User: A leucine on one of the target's loops sits amid binder side chains. How is the interface built around it? The target is ribosomal-protein-alanine N-acetyltransferase from Rhodobacterales, and the binder is a 73-residue minibinder.

Target sequence: MSTPEDARPAAGPELDRLAAIHAASFPDHPRPWSAQEIRDILATSGAFLIELPQGFLIGRVLLDEAELLTVAVAPEARRQGIGAALLQGFIAKAALACATTAFLEVASDNAPAQALYARGGWQPAGRRRNYYAPGIDAVVLTRKLLPDNPG

Starting binder: MTEVERLWAELEAAFEEFKAGNYPLFDRMLDLIGALGRNPDVDKAALKAFYRRLRRWIWANKVPEPYASRAQQ

Predicted complex (target, then binder):
Amino acid sequence: MSTPEDARPAAGPELDRLAAIHAASFPDHPRPWSAQEIRDILATSGAFLIELPQGFLIGRVLLDEAELLTVAVAPEARRQGIGAALLQGFIAKAALACATTAFLEVASDNAPAQALYARGGWQPAGRRRNYYAPGIDAVVLTRKLLPDNPG
Amino acid sequence: MTEVERLWAELEAAFEEFKAGNYPLFDRMLDLIGALGRNPDVDKAALKAFYRRLRRWIWANKVPEPYASRAQQ
Repeated sequence: MSTPEDARPAAGPELDRLAAIHAASFPDHPRPWSAQEIRDILATSGAFLIELPQGFLIGRVLLDEAELLTVAVAPEARRQGIGAALLQGFIAKAALACATTAFLEVASDNAPAQALYARGGWQPAGRRRNYYAPGIDAVVLTRKLLPDNPG
Repeated sequence: MTEVERLWAELEAAFEEFKAGNYPLFDRMLDLIGALGRNPDVDKAALKAFYRRLRRWIWANKVPEPYASRAQQ
């Protein structure tokens, strides 16, 4: 069994690949993340990467809460179930890390992502008007992963 | 001062500086929350309450990118 450090994604070329997928997926809002920003986020406490050939997801579990920080699928590979597979992986990894609740935010004009999340059992928890741009809100979604501990 | 007390004091001080505009302290606060969370002597309910308060503060205030996207739930 490898150590936790051996499980980290490769630096440099792999981060450039992730940044390219992210930029292609989010040309406007949220803004694209650079390779350095991806590296910095993955270095924070509780962060994790789930990667498939044509897409990736970055999440975080801290204490008993999971956050979906980004999910990106290359535009040419969309509608092939990659987003759903990444999301299923996030749910499984967050539950394994003992998170009981997950959160994410999604742009109000991102109908494909909202449909994906609705099919995955995510429910509305809030809305921030004009968060990304005038007329483009952030919709906050939540999902239970495990029952809260009694007491 | 115990290690738990020292980590809490550092976390609270970092939060005050973060609220005053030192936004790069966000990553340090996550590390401190993680360290406290791994310590069996820490009141986990108090720590969870702090983490929720941090997120709500970021959400309620116009914290610049990239820190706003990390905290938005």

Model: That leucine is target L63, which meets binder I33 on helix 2 and L47, K48 and Y51 on helix 3. Binder K48 also forms a salt bridge with target D64, and binder R55 pairs with target E65 and E67. Binder D27 and L30 rest against target T44, and binder W59 against target R128. All structures and binding effects here come from computation, not measurement.

User: With that as the baseline, what does Q72E in binder helix 4 do?

Model: The predicted effect is neutral. The glutamine only grazes target E105, and the glutamate has no lasting partner, so there seems little to lose. Binder R70 picks up a contact with target D40, but the baseline stays.

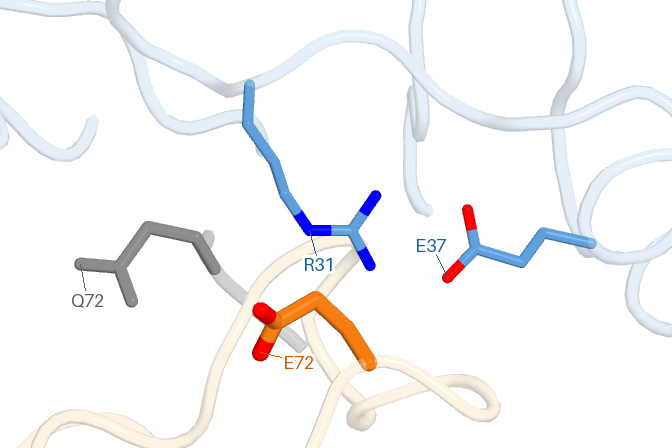
Q72E near target R31 and E37, with the old binder overlaid on the new pose, the old side chain gray, the new one orange and target residues blue. Here and below, any dashes link polar atoms that lie close in one sampled model; the description keeps to bonds found in a majority of the models.

User: What about I33W in helix 2, with S69W and R70V in helix 4?

Model: That design takes a large predicted loss. Beforehand, binder I33 lies against target L62 and L63, S69 skims target E105 and Y131, and R70 sits near the like-charged target R60. Afterwards the binder cannot be placed reliably. The bulky tryptophans may not fit, but no single mutation can be blamed.

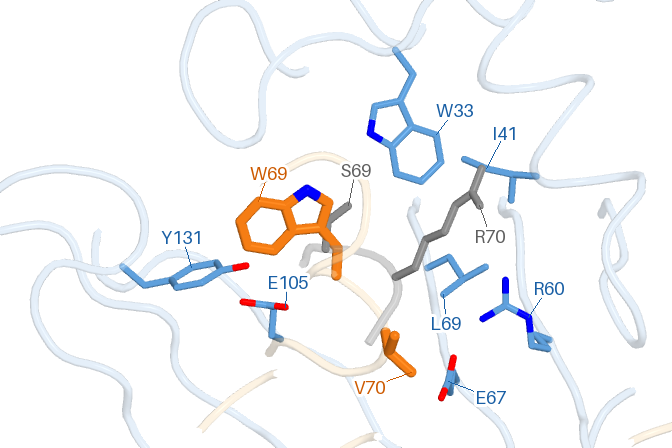
S69W and R70V, laid onto the earlier pose, among target W33, I41, R60, E67, E105 and Y131.

User: And E65F, in a binder loop?

Model: The modelled interaction is about as strong as before. The glutamate brushes target R31 and Y131, whereas the phenylalanine finds no lasting partner and the binder settles differently. The mutation is not kept.

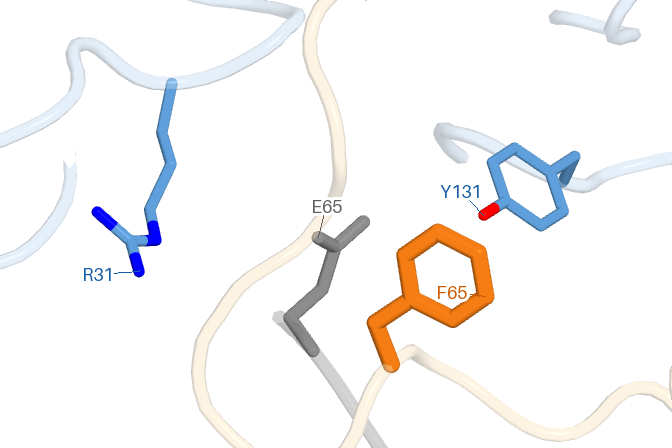
Binder E65F beside target R31 and Y131.

User: How does S69K in helix 4 fare?

Model: There is no appreciable predicted change, so the baseline stands. The lysine gives up the serine's faint contacts with target E105 and Y131. Backbone hydrogen bonds appear between binder V63 and target R128 and between binder E65 and target Y131, so extra contacts need not mean a better design.

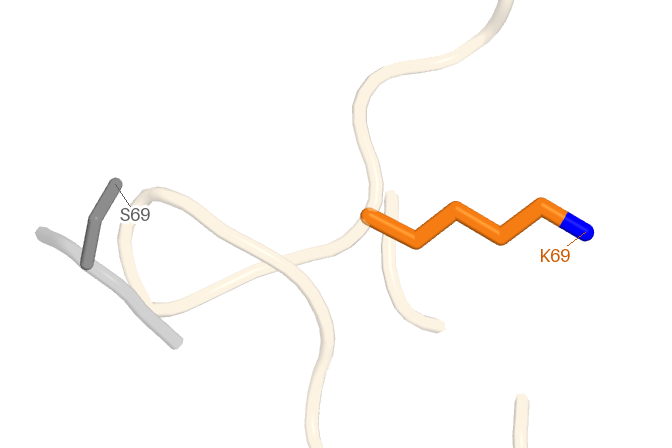
S69K, with the old binder overlaid on the new pose and no target residue near enough to draw.

User: What happens with K48E in helix 3?

Model: The modelled interaction gets weaker. Both side chains lean on target L63, but the lysine's salt bridge with target D64 gives way to two neighbouring negative charges. Repulsion is the likely cost, and the lysine stays.

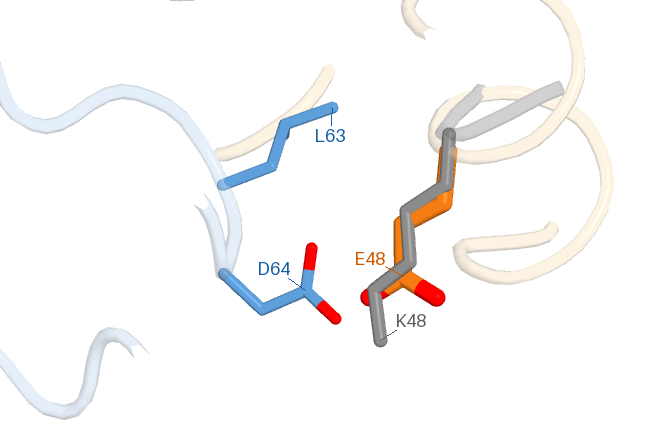
K48E beside target L63 and D64.

User: And L47I, next door?

Model: The modelled interface holds level. Isoleucine touches target L63 as leucine does, suggesting that either hydrophobic shape serves in this setting. The baseline keeps leucine.

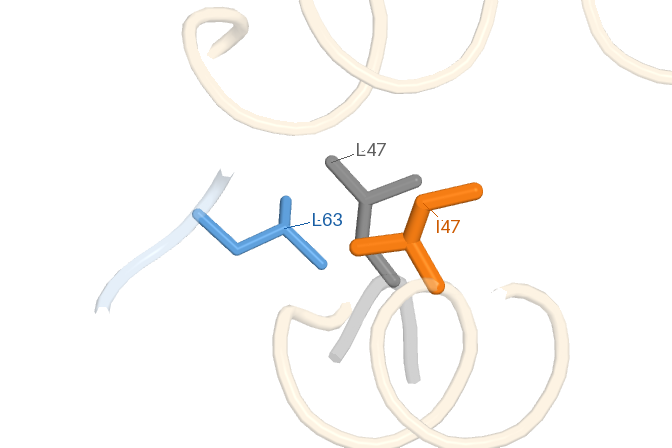
L47I next to target L63.

User: What does K62N do in the loop after helix 3?

Model: It brings a predicted gain and enters the baseline. The lysine has no stable partner, while the asparagine hydrogen-bonds to target R128 and the backbone of R129, and rests against target Y131. A backbone hydrogen bond to target R128 also passes from binder W59 to V63. A short, neutral amide plausibly suits this arginine-rich stretch better than another positive charge.

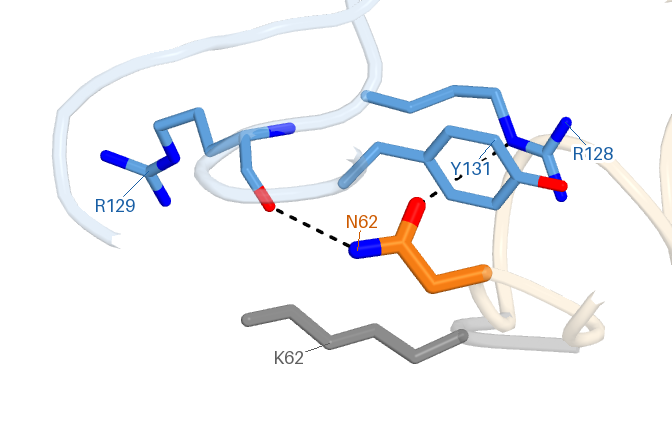
K62N with target R128, R129 and Y131, the old binder overlaid on the new pose.

User: How about D27E in helix 2, E65S in the loop and Q73N at the binder's tip?

Model: Together they make no real predicted difference and are not carried forward. Binder position 27 meets target T44 with either acid. Position 65 goes from skimming target Y131 to a backbone hydrogen bond with it, and the previously free position 73 just reaches target P30.

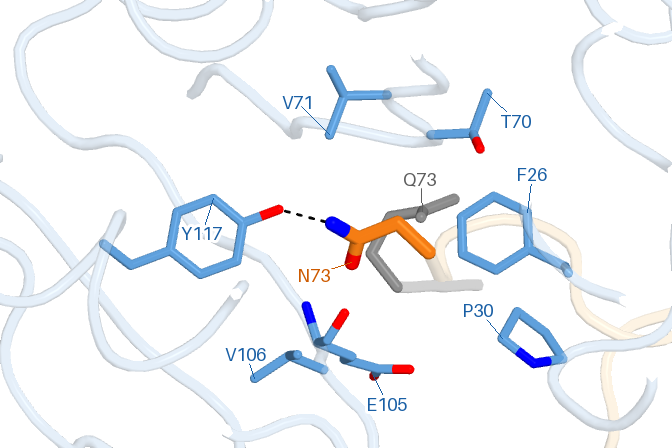
Q73N with surrounding target residues including F26, P30, E105 and Y117.

User: What about Q72Y in helix 4?

Model: The predicted effect is negative. Neither glutamine nor tyrosine holds a target contact, so the local contacts do not explain it. A backbone hydrogen bond between binder I58 and target R128 disappears, which may point to an indirect cost.

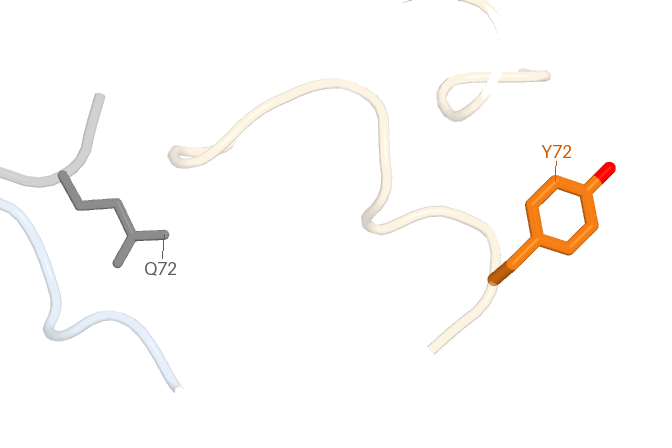
Q72Y, with the old binder overlaid on the new pose and no target residue within drawing range.

User: And E65A in the binder loop?

Model: Predicted binding is essentially unchanged, as is the baseline. A light touch on target Y131 becomes a backbone hydrogen bond, while the binder moves on the target and its N62 loses the bond to the backbone of target R129. Given the phenylalanine and serine designs, the side chain at 65 appears to matter little.

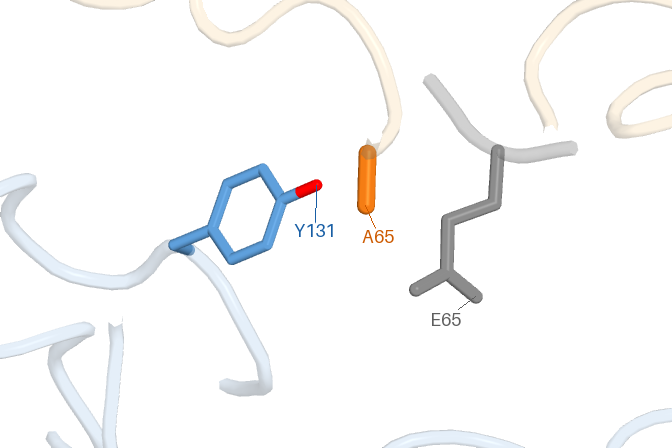
Binder E65A near target Y131, the old binder overlaid on the new pose.

User: What does K48H in helix 3 give?

Model: The modelled interface deteriorates. In this baseline the lysine lies against target L63 and D64, and so does the histidine, so the contacts alone do not explain the result. Histidine is mostly uncharged, and together with K48E this suggests that a long, positive side chain suits the acidic surroundings.

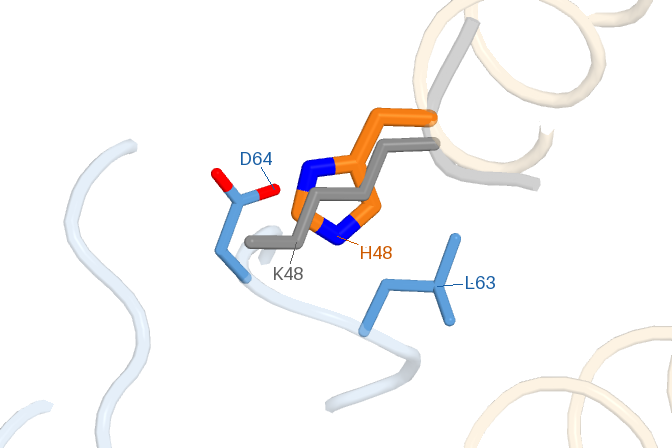
K48H beside target L63 and D64.

User: What comes of W59F in helix 3, with Q72M and Q73E at the binder's end?

Model: The result is a predicted loss, and none is kept. In the baseline, the tryptophan covers target F103, R128 and V140. The smaller phenylalanine retains the latter two but trades F103 for target R127. Binder positions 72 and 73 have no lasting partners before or after. The binder repositions, and its Y51 gains a hydrogen bond to target E67, but binder D31, N62 and V63 lose theirs to target S45, R129 and R128, respectively. The smaller ring is a plausible cause, though this design does not isolate it.

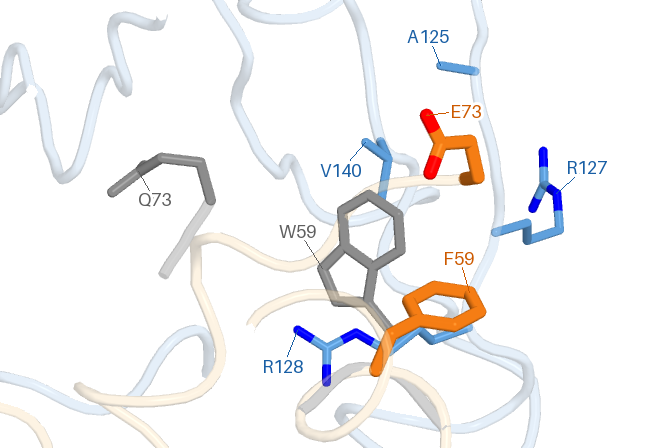
W59F and Q73E with target A125, R127, R128 and V140, the old binder overlaid on the new pose.

User: How does D31N in helix 2 turn out?

Model: The modelled interaction gets stronger, and D31N joins K62N in the baseline. The aspartate hydrogen-bonds to target S45, whereas the asparagine bonds to that residue's backbone. An amide can donate as well as accept hydrogen bonds and is easier to bury than a charge, which may help. Binder N62 loses its bond to the backbone of target R129, so that bond looks dispensable.

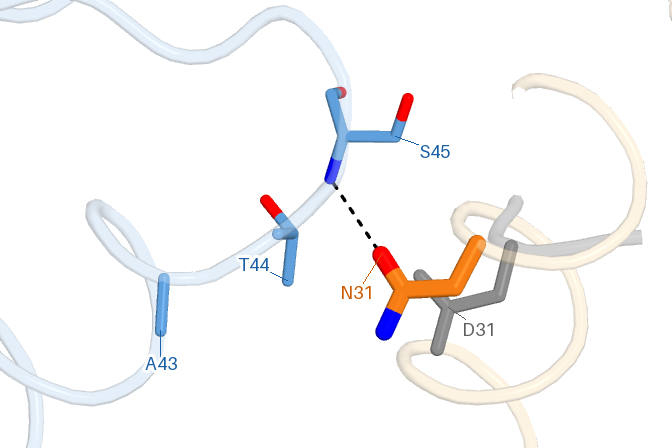
D31N beside target A43, T44 and S45.

User: What about F15Y in helix 1, G37E in helix 2 and Y67W in helix 4?

Model: The modelled interface improves, and all three enter the baseline. Binder position 15 stays out of the interface with either ring. At 37, glycine only grazes target L63, while glutamate lies against it and hydrogen-bonds to its backbone. At 67, tyrosine has no regular partner, but tryptophan rests on target W33 and I41, a hydrophobic patch that its larger ring may reach more easily. Binder N31 also adds a hydrogen bond to target S45. Both G37E and Y67W could contribute, but their shares cannot be separated.

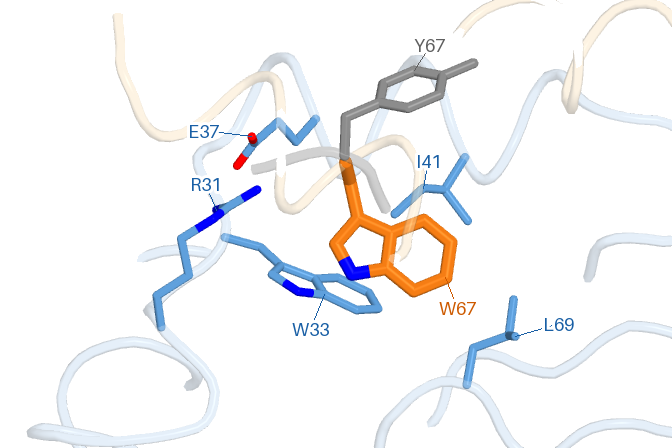
Y67W among target R31, W33, E37, I41 and L69.

User: And E37R in binder helix 2, with R52H and R55T in helix 3?

Model: The predicted effect is strongly negative, so the baseline stands. Arginine at 37 still leans on target L63 but lacks the glutamate's hydrogen bond to its backbone. Binder R55 forms salt bridges with target E65 and E67 and lies against F103, whereas the short threonine scarcely reaches the two acids. Histidine at 52 hydrogen-bonds to target D64 and E65, which the arginine only brushes. Elsewhere, binder I33 gains a contact with target L62, while binder N31 loses a bond to target S45 and binder Y51 parts from target E65. The lost salt bridges and hydrogen bonds probably outweigh the additions, though the mutations act together here.

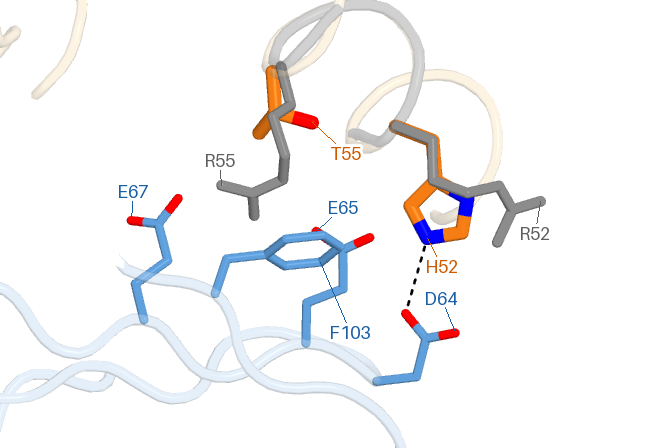
R55T and R52H facing target D64, E65, E67 and F103.

User: What does L47I in helix 3 do on the present baseline?

Model: This time the modelled interaction gets weaker, and leucine stays. Both side chains still touch target L63, so the contacts do not explain the difference. With binder E37 now also against that residue, there may be less room for isoleucine, which branches closer to the backbone. A mutation that is neutral in one design can be costly in another.

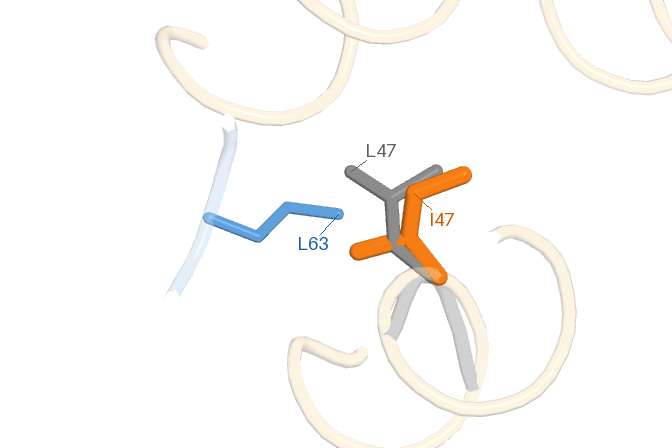
L47I against target L63.

User: How does R55N in helix 3 fare?

Model: It gives a predicted loss and is not kept. The arginine's salt bridges to target E65 and E67 vanish, and the asparagine only skims target F103. Binder K48 regains its salt bridge with target D64, binder I33 replaces L30 against target L62, and binder Y51 loses touch with target E65. A short, neutral side chain apparently cannot replace arginine's reach and charge, which also fits the design containing R55T.

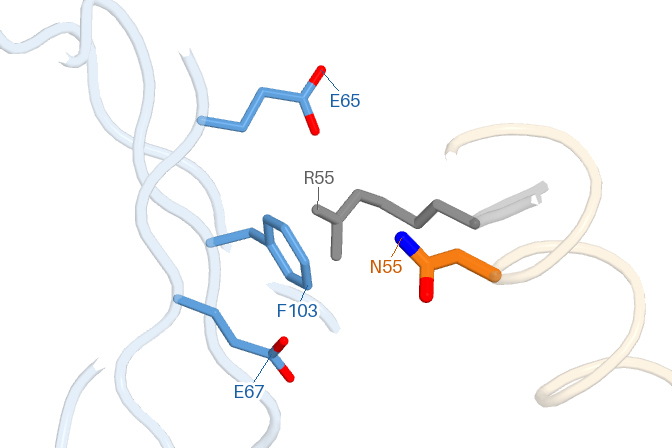
R55N near target E65, E67 and F103.

User: Which design comes out best overall?

Model: It is the baseline carrying F15Y, D31N, G37E, K62N and Y67W. It shows a large predicted gain over the start, and its interface is modelled with confidence.

Final binder: MTEVERLWAELEAAYEEFKAGNYPLFDRMLNLIGALERNPDVDKAALKAFYRRLRRWIWANNVPEPWASRAQQ

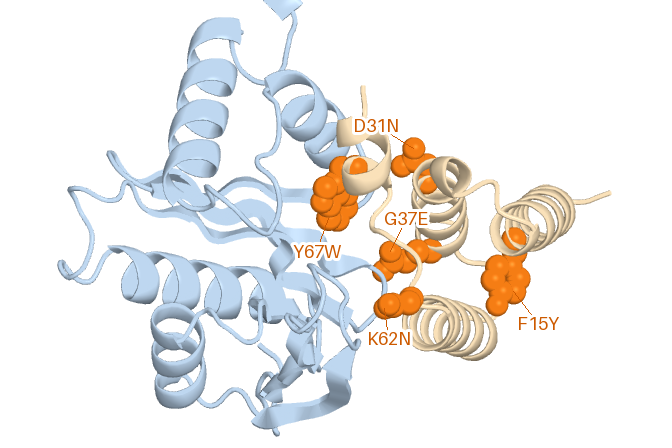
The whole final complex, with the target pale blue, the binder pale orange and the side chains that differ from the start as orange spheres.

User: So what does this target want from a binder?

Model: The predictions favor hydrophobic cover for target L62 and L63, supplied by binder L30, L47 and Y51. Beside it, they favor long, positive side chains, with binder K48 at target D64 and binder R55 bridging target E65 and E67. Neutral amides do better than the original charges at binder 31, facing target S45, and at 62, near target R128, although N62's direct contacts do not persist in the final model.

The best design also has two large aromatic anchors. Binder W59 lies on target F103, R128 and V140 and hydrogen-bonds to E105, while binder W67 lies on target W33 and I41. Binder E37 adds a bond to the backbone of target L63. Support for these three comes only from combined mutations.

The predictions argue against an acid or histidine at binder 48, a short side chain at 55, tyrosine at 72, isoleucine at 47 in the final setting, and the combination of I33W, S69W and R70V. Binder position 65 tolerates varied side chains, but none tried offers a predicted gain.